The target is a bacterial bleomycin resistance protein, which protects its host by sequestering the antibiotic. The site consists mainly of two helical stretches, rich in alanine and other nonpolar residues, together with neighbouring loops and strands.

Target sequence: MGSSPVCTITFGRVAPCLPVRDIRAAFAFYSGILGFQKVFENGDPVGFMVLKKDAAEIHLSQNRAHVATTVNVFHMFVSDIDAFHEICEAAGVRIIKALKDKDYGQRAFVLADPDGNRIDVGERRPA

Starting binder, a 124-residue nanobody: QVQLVESGGGMVQPGGSLRLSCAASGFTFSDDAMAWVRRAPGKGPEWVSTIFQDGDYAYYADSVKGRFTISRDNAKNTLYLQMNSLKPEDTALYYCARIVIINNGDREGNRIYWGQGTQVTVSS

Predicted complex (target, then binder):
């Protein structure tokens, strides 16, 4: 009694696309404060960017009408979240939720980019 | 080696103005966002303002908006803070800060570089 073949469609990584009101200002934030590098851009004037840092990839999309919500747009793991949080504080990044230990075995905080997009940042902790 | 040297502090009466400077060396100044952070007597550090690499964008703490202006001259490797309408609450040691995130989780690799600070005293 053999099993039927399983569908082999696999999903890859997901890259969040962030709406931003001024893509040049957003790039300055993500590159200058968060350390992302631009690996692609498109449009004249530029209206789309692909940014990467280590394993993280995000896309920026120009949208002058963007209105941010109170929902986190994505979660991202970082190493040494305490050092990252200190850098964010020194740079004046808006902290929406304070850095604290969570009951999931994570240490986490929430920051906002200049357009109000909320990013949940975590570091795994041993249980 | 990274060096940040602040200057331009001093004693001034309320309502007065000062311009702080921060001379940077030991890194490619135009690659990094720069910030001013201050420490009042008996208090922890308080962020004042940040300016991005090209100088095109800057943002400010609510307590200084409309009174302080951050700027940079990338040709001279110098960061500035123009402080107008100074209040006694602005009395603090003001530090220039270089913001760096790098590709590892080692605290030695993820750094905020500080100068020695320049003292601003606002008193009648």
């Amino acid at each position: 009694m053999g099993s039927s073949p399983v569908c082999t469609i696999t999903f890859g990584r997901v890259a969040p696309c962030l709406p931003v009101r001024d893509i040049r200002a957003a790039f300055a934030f993500y590159s200058g404060i968060l350390g992302f590098q631009k690996v692609f851009e498109n449009g004249d004037p530029v209206g789309f960017m692909v940014l990467k840092k280590d394993a993280a990839e995000i896309h920026l999309s120009q949208n002058r009408a963007h209105v941010a919500t109170t929902v986190n747009v994505f979660h991202m793991f970082v190493s040494d979240i305490d050092a990252f949080h200190e850098i964010c504080e020194a740079a004046g990044v808006r902290i929406i939720k304070a850095l604290k230990d969570k009951d999931y075995g994570q240490r986490a905080f929430v920051l906002a980019d200049p357009d109000g997009n909320r990013i949940d940042v975590g570091e795994r902790r041993p249980a | 080696q990274v060096q940040l040297v602040e200057s331009g502090g001093g004693m001034v009466q309320p309502g007065g103005s000062l311009r702080l400077s921060c001379a940077a060396s030991g890194f490619t100044f135009s690659d990094d966002a720069m910030a001013w952070v201050r420490r009042a007597p008996g208090k922890g550090p308080e962020w004042v303002s940040t300016i991005f690499q090209d100088g095109d964008y800057a943002y400010y703490a609510d307590s200084v908006k409309g009174r302080f202006t951050i700027s940079r001259d990338n040709a001279k490797n110098t960061l500035y803070l123009q402080m107008n309408s100074l209040k006694p609450e602005d009395t603090a040691l003001y530090y220039c800060a270089r913001i760096v995130i790098i590709n590892n989780g080692d605290r030695e690799g993820n750094r905020i570089y500080w100068g020695q600070g320049t003292q601003v005293t606002v008193s009648s």

Every structure and binding outcome described here is computed, and none is measured. Numbering runs sequentially along each chain and follows no antibody scheme. Each mutant is built on and compared with the baseline, the best binder so far.

At the start, the binder's Trp47 (framework), Thr50 and Tyr59 (CDR2) hydrogen-bond to the backbone of target Ala91. Other CDR2 residues lie along the helical stretch around target Ala28, while CDR3 isoleucines cover the surface around target Ile87 and Ala90.

The CDR2 mutations p.Phe52Leu and p.Gln53Pro together reduce predicted binding. Leu52 keeps target Ala28 and Ile33 but no longer reaches Phe29, and Pro53 rests against target Gly32, which the glutamine only brushed. Either the lost aromatic contact or proline's constraint on the loop could be responsible.

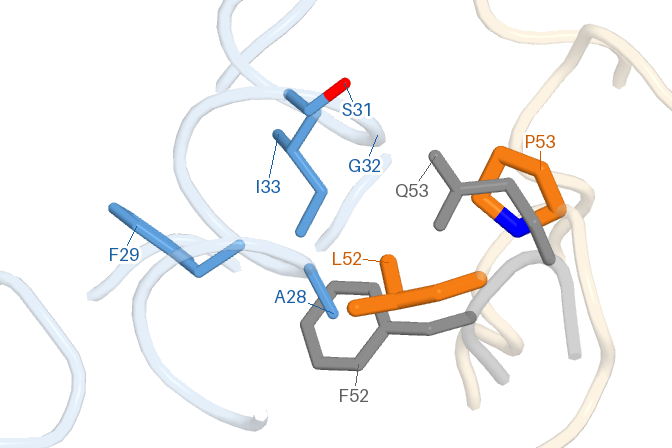
The p.Phe52Leu and p.Gln53Pro mutations beside target Ala28, Phe29, Gly32 and Ile33, with old side chains gray, new ones orange and target residues blue. In every panel, a dashed line is a polar contact in that particular model; the discussion ignores those that don't recur across predictions.

In CDR3, p.Val100Tyr with p.Ile101Phe is predicted to be neutral, and the baseline stays. Position 100 only grazes target Ile87 with either side chain. Phe101 keeps target Phe84 and Ile87 and trades Leu34 for Lys53, suggesting room for a larger hydrophobic residue without an evident reward.

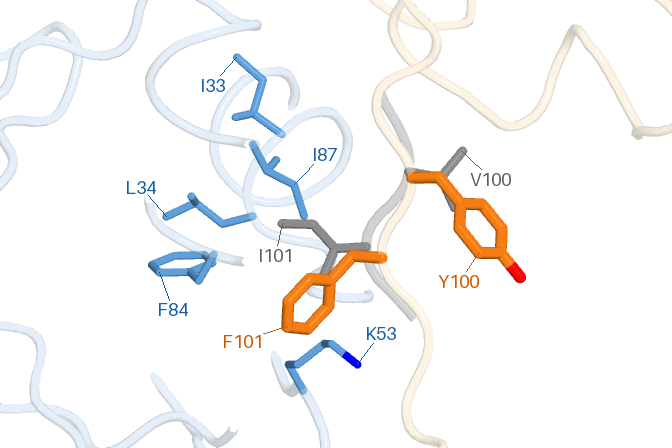
The p.Val100Tyr and p.Ile101Phe mutations near target Leu34, Lys53, Phe84 and Ile87.

Combining p.Ala33Phe in CDR1 with p.Ile101Leu in CDR3 sharply decreases predicted affinity, and the binder can no longer be placed reliably. Its Ala33 sits just within reach of target Gly32 and Ile33, so a phenyl ring may not fit, although the reshaped side chain at 101 could also contribute.

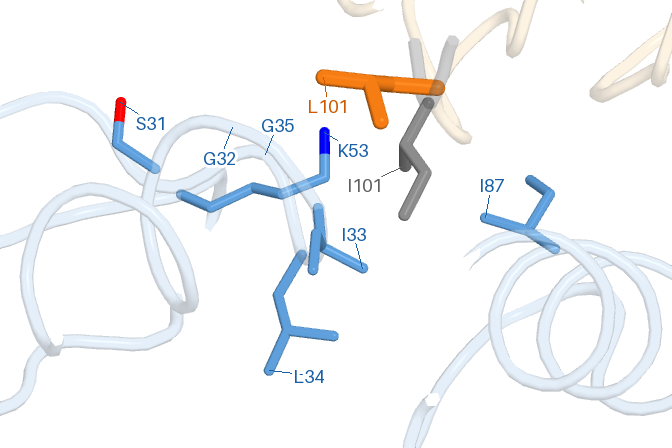
The p.Ile101Leu mutation with target Leu34, Gly35, Lys53 and Ile87.

A mutant carrying p.Gln53Tyr in CDR2 and p.Gly105Asp in CDR3 is far less likely to bind, by the model, and yields no dependable complex. Binder Gln53 skims target Ala28, Ser31 and Gly32, where tyrosine may be too bulky. Binder Gly105 has no steady contact, so any cost there might come from loop shape or charge.

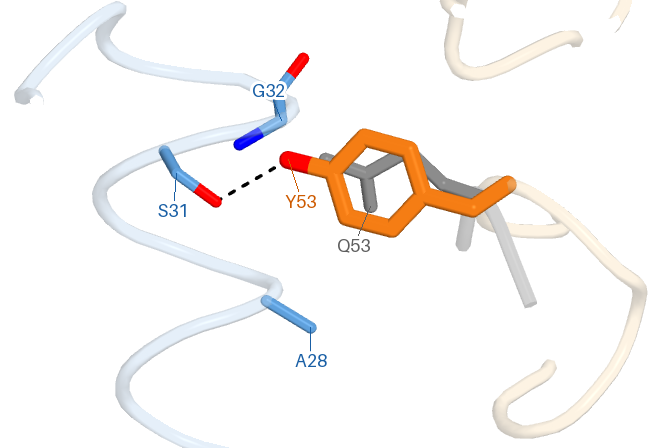
The p.Gln53Tyr mutation beside target Ala28, Ser31 and Gly32.

The CDR2 pair p.Gln53Asp and p.Asp56Met is predicted to be strongly deleterious, leaving the binding mode uncertain. Methionine cannot make the salt bridge that joins binder Asp56 to target Arg24, and Asp53 would bring a charge close to a largely nonpolar surface. These possible costs cannot be separated.

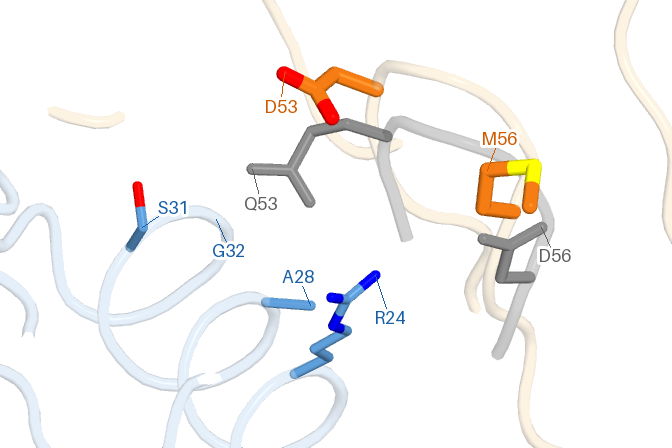
The p.Gln53Asp and p.Asp56Met mutations with target Arg24, Ala28, Ser31 and Gly32.

With p.Tyr57Gln in CDR2 and p.Ile99Leu in CDR3, predicted binding is reduced. Binder Tyr57 hydrogen-bonds to target Asp22 and lies across Asp22, Arg24 and Ala25. Glutamine bonds to the target's Arg24 backbone instead and packs only against Ala25. Since Leu99 retains target Ala90 and Ala91, the lost ring is the likelier cause.

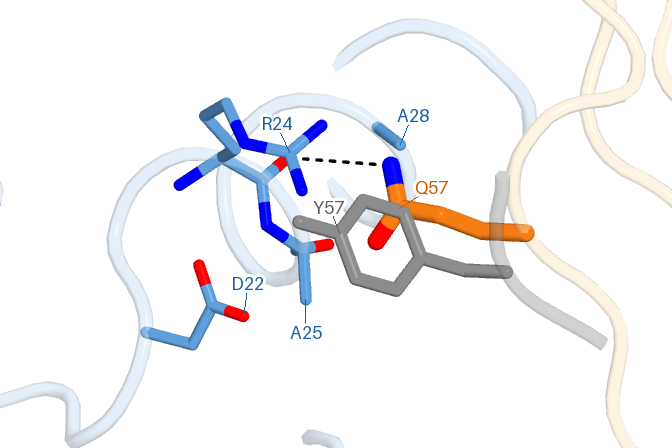
The p.Tyr57Gln mutation beside target Asp22, Arg24, Ala25 and Ala28.

Pairing p.Phe52Leu in CDR2 with p.Ile112Val in CDR3 improves predicted binding, and this mutant becomes the baseline. Leu52 exchanges target Phe29 for Gly32, while Val112 keeps target Glu86, Ile87 and Ala90. Binder Gln53 now meets target Gly32 and hydrogen-bonds to its backbone, and binder Thr50 closes against target Ala91, though binder Tyr57 leaves target Arg24. The smaller side chains may let the binder sit closer. Leu52 fared differently alongside Pro53, which cannot donate a hydrogen bond, but neither mutant isolates its effect.

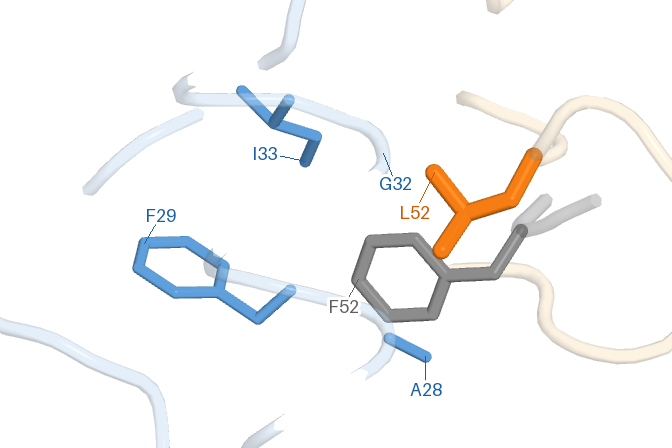
The p.Phe52Leu mutation among target Ala28, Phe29, Gly32 and Ile33.

On this baseline, p.Tyr59Arg in CDR2 with p.Val112Thr in CDR3 greatly reduces predicted binding. Binder Tyr59 by now only skims target Ala25, Phe29 and Ile33, whereas arginine hydrogen-bonds to the backbone of target Ala91 and Gly92. Thr112 loses target Ile87. The new bonds may not repay the cost of placing a charge and a hydroxyl against nonpolar surface.

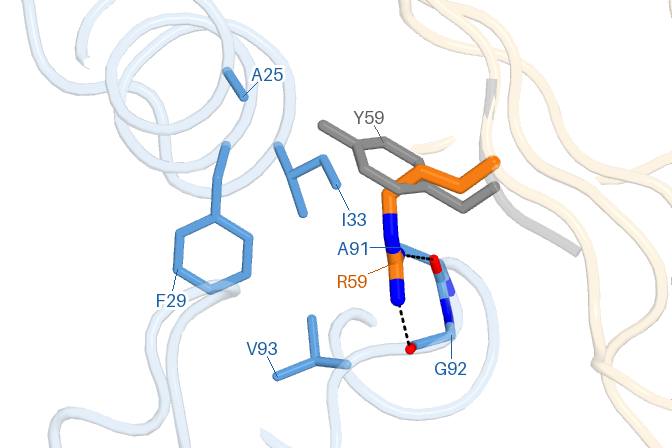
The p.Tyr59Arg mutation with target Ala25, Phe29, Ile33, Ala91 and Gly92.

Introducing p.Tyr57Arg in CDR2 and p.Ile99Phe in CDR3 makes predicted affinity fall steeply, with no trustworthy placement of the binder. In the baseline, Tyr57 covers target Ala25 and Ala28, and binder Ile99 fits against target Ile87, Ala90 and Ala91. Arginine may suit the alanines poorly, and phenylalanine may crowd the helix.

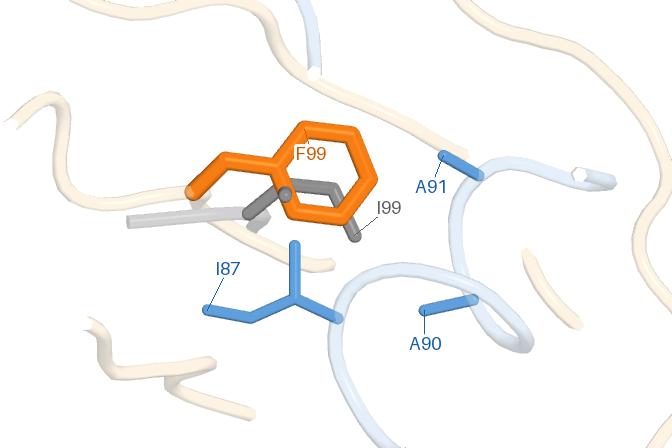
The p.Ile99Phe mutation against target Ile87, Ala90 and Ala91.

The adjacent CDR3 mutations p.Arg111Phe and p.Val112Ile are predicted to be highly deleterious, and no reliable complex emerges. Isoleucine at 112 was accommodated earlier, which casts suspicion on Phe111. Binder Arg111 only brushes target Ile87, however, so its contacts do not explain a loss this large.

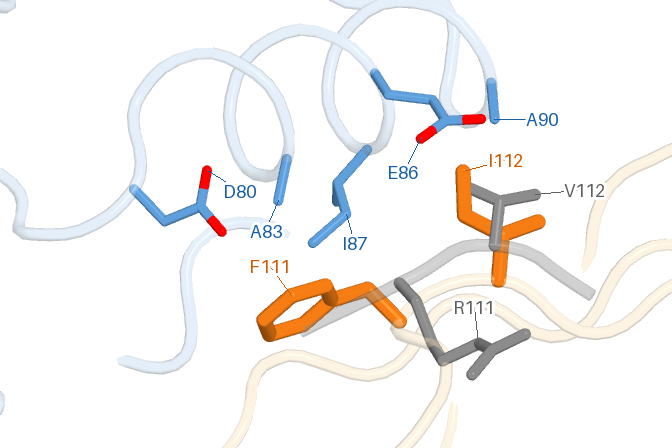
The p.Arg111Phe and p.Val112Ile mutations near target Ala83, Glu86, Ile87 and Ala90.

Also in CDR3, p.Ile102Leu with p.Asp106Ser increases predicted affinity, and both are carried forward. Position 102 keeps its backbone hydrogen bond to target Lys53, and position 106 has no lasting contact before or after. The contacts leave the gain unexplained, though loop conformation or the removal of a negative charge might matter.

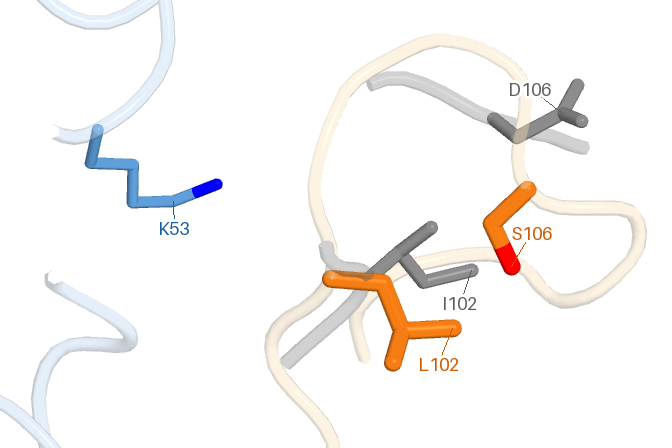
The p.Ile102Leu and p.Asp106Ser mutations with target Lys53.

Adding p.Asp54Ser in CDR2 and p.Leu102Arg in CDR3 is predicted to be beneficial and sets a new baseline. Binder position 54 still has no steady partner, and Arg102 preserves the backbone bond to target Lys53. Binder Asn104 gains packing against the target's own Asp54. Both mutations make the binder more positive, which may suit nearby acidic target residues, although no new salt bridge appears.

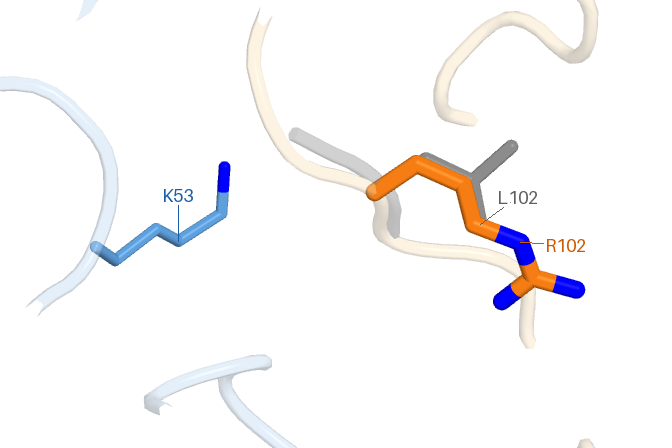
The p.Leu102Arg mutation beside target Lys53.

With p.Tyr59Arg in CDR2 and p.Arg102Tyr in CDR3, the nanobody is much less likely to bind, by the model. Arg59 again bonds to the backbone of target Ala91 and Gly92, and Tyr102 keeps the backbone bond to target Lys53. Binder Asn103 gains packing with target Gln37, but binder Asn104 loses both its hydrogen bond and its packing with target Asp54. Arg59 is common to two large losses, making it a suspect, though it is never tested alone.

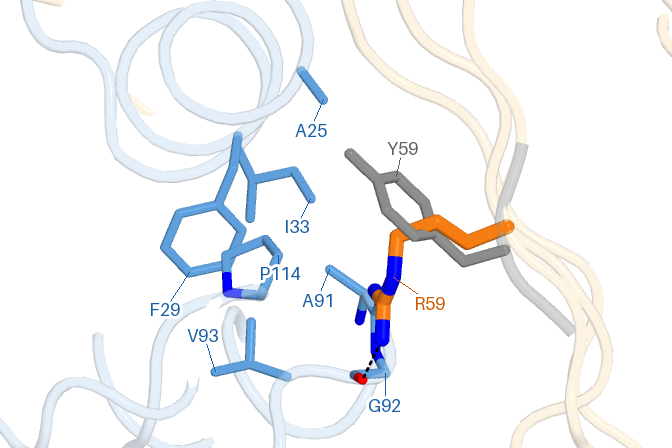
The p.Tyr59Arg mutation among target Phe29, Ile33, Ala91, Gly92 and Pro114.

The combination of p.Tyr57Ile in CDR2 and p.Asn110Leu in CDR3 decreases predicted affinity. Ile57 keeps target Ala28 but loses Ala25, while Leu110 settles against target Ile87, which asparagine hardly reached. As with glutamine, the likely cost at 57 is losing a flat ring that spans the helix surface.

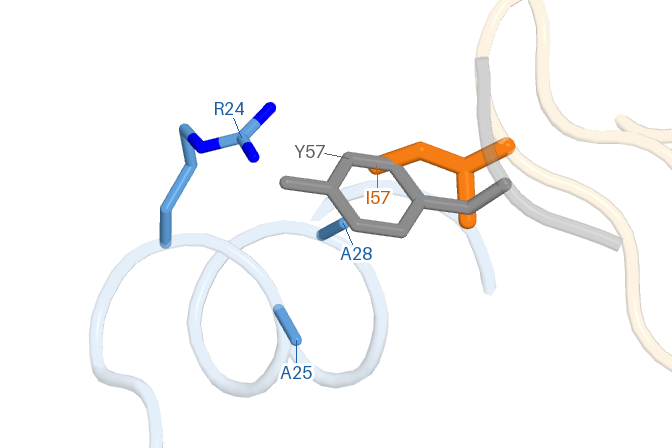
The p.Tyr57Ile mutation beside target Arg24, Ala25 and Ala28.

In CDR2, p.Thr50Arg with p.Tyr59His severely reduces predicted binding and leaves the binder's position unresolved. Its Thr50 hydrogen-bonds to the backbone of target Ala91, probably in too tight a space for arginine. His59 replaces a lightly engaged tyrosine, and its share of the loss is unknown.

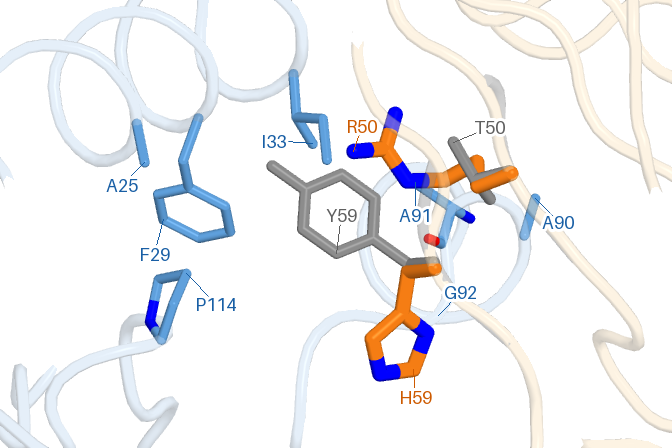
The p.Thr50Arg and p.Tyr59His mutant laid onto the baseline's pose, near target Phe29, Ile33, Ala91 and Gly92.

The CDR3 mutations p.Asn104Thr and p.Gly105Pro leave predicted binding unchanged and are not kept. Thr104 gives up the backbone hydrogen bond and packing with target Asp54, and position 105 remains without a steady partner. Binder Ile101 gains contact with target Gly35 and Ile87, which may compensate.

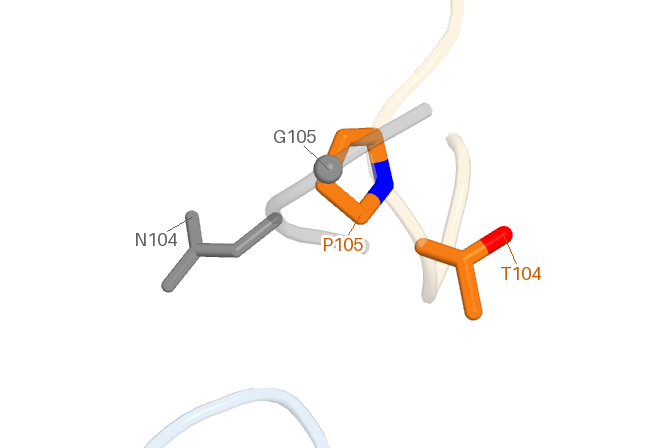
The p.Asn104Thr and p.Gly105Pro mutations, with the baseline binder laid onto the mutant's pose and no target residue close enough to draw.

When p.Gly105Pro is paired with p.Val112Thr, also in CDR3, predicted binding is reduced. Pro105 again makes no stable contact. Thr112 retains target Ala90 but loses Glu86 and Ile87, while binder Asn103 gains a hydrogen bond to the backbone of target Asp54. Proline was tolerated in the previous mutant, and both Thr112 mutants lose target Ile87, so replacing a valine methyl with a hydroxyl is the likelier cause.

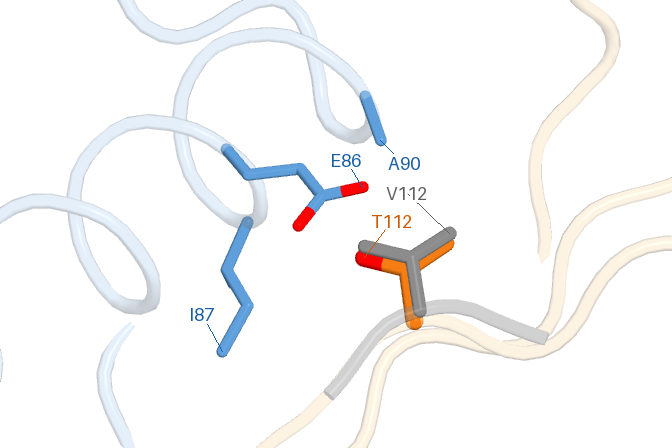
The p.Val112Thr mutation against target Glu86, Ile87 and Ala90.

The best design overall carries p.Phe52Leu, p.Asp54Ser, p.Ile102Arg, p.Asp106Ser and p.Ile112Val, and its predicted binding is greatly improved over the start, with a confidently modelled interface.

Its sequence: QVQLVESGGGMVQPGGSLRLSCAASGFTFSDDAMAWVRRAPGKGPEWVSTILQSGDYAYYADSVKGRFTISRDNAKNTLYLQMNSLKPEDTALYYCARIVIRNNGSREGNRVYWGQGTQVTVSS

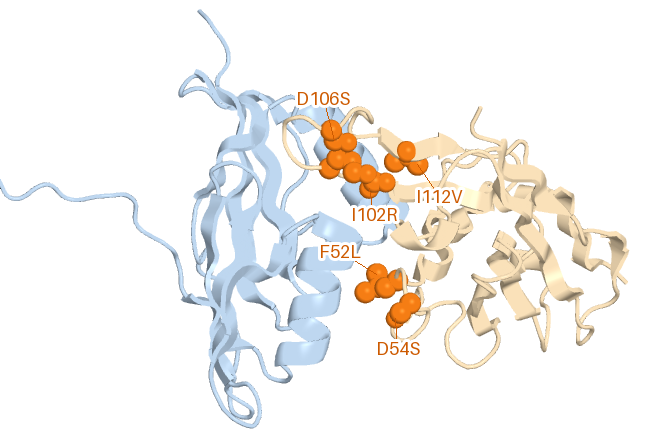
The whole final complex, with the target pale blue, the binder pale orange and side chains that differ from the start as orange spheres.

Against this target, the predictions favor compact nonpolar side chains on the helices, supported by hydrogen bonds to exposed backbone. On one side, binder Leu52 covers target Ala28, Gly32 and Ile33, binder Gln53 bonds to the backbone of target Gly32, and the ring of binder Tyr57 spans target Ala25 and Ala28. On the other, binder Trp47 and Thr50 bond to the backbone of target Ala91, while the hydrophobic Ile99, Val112 and Trp114 of the binder gather around target Ala90. Binder position 101 takes a hydrophobic residue against target Phe84. At the polar edge, binder Arg102, Asn103 and Asn104 hydrogen-bond to target Lys53, Gln37 and Asp54 respectively, though the last of these contacts appears dispensable.

Because the mutations come in pairs, individual preferences remain inferences. The predictions lean toward serine over aspartate at binder positions 54 and 106, and toward keeping glutamine at 53 and tyrosine at 57 and 59. They argue against much greater bulk at 33, 50 and 99, phenylalanine in place of Arg111, and a polar side chain at 112.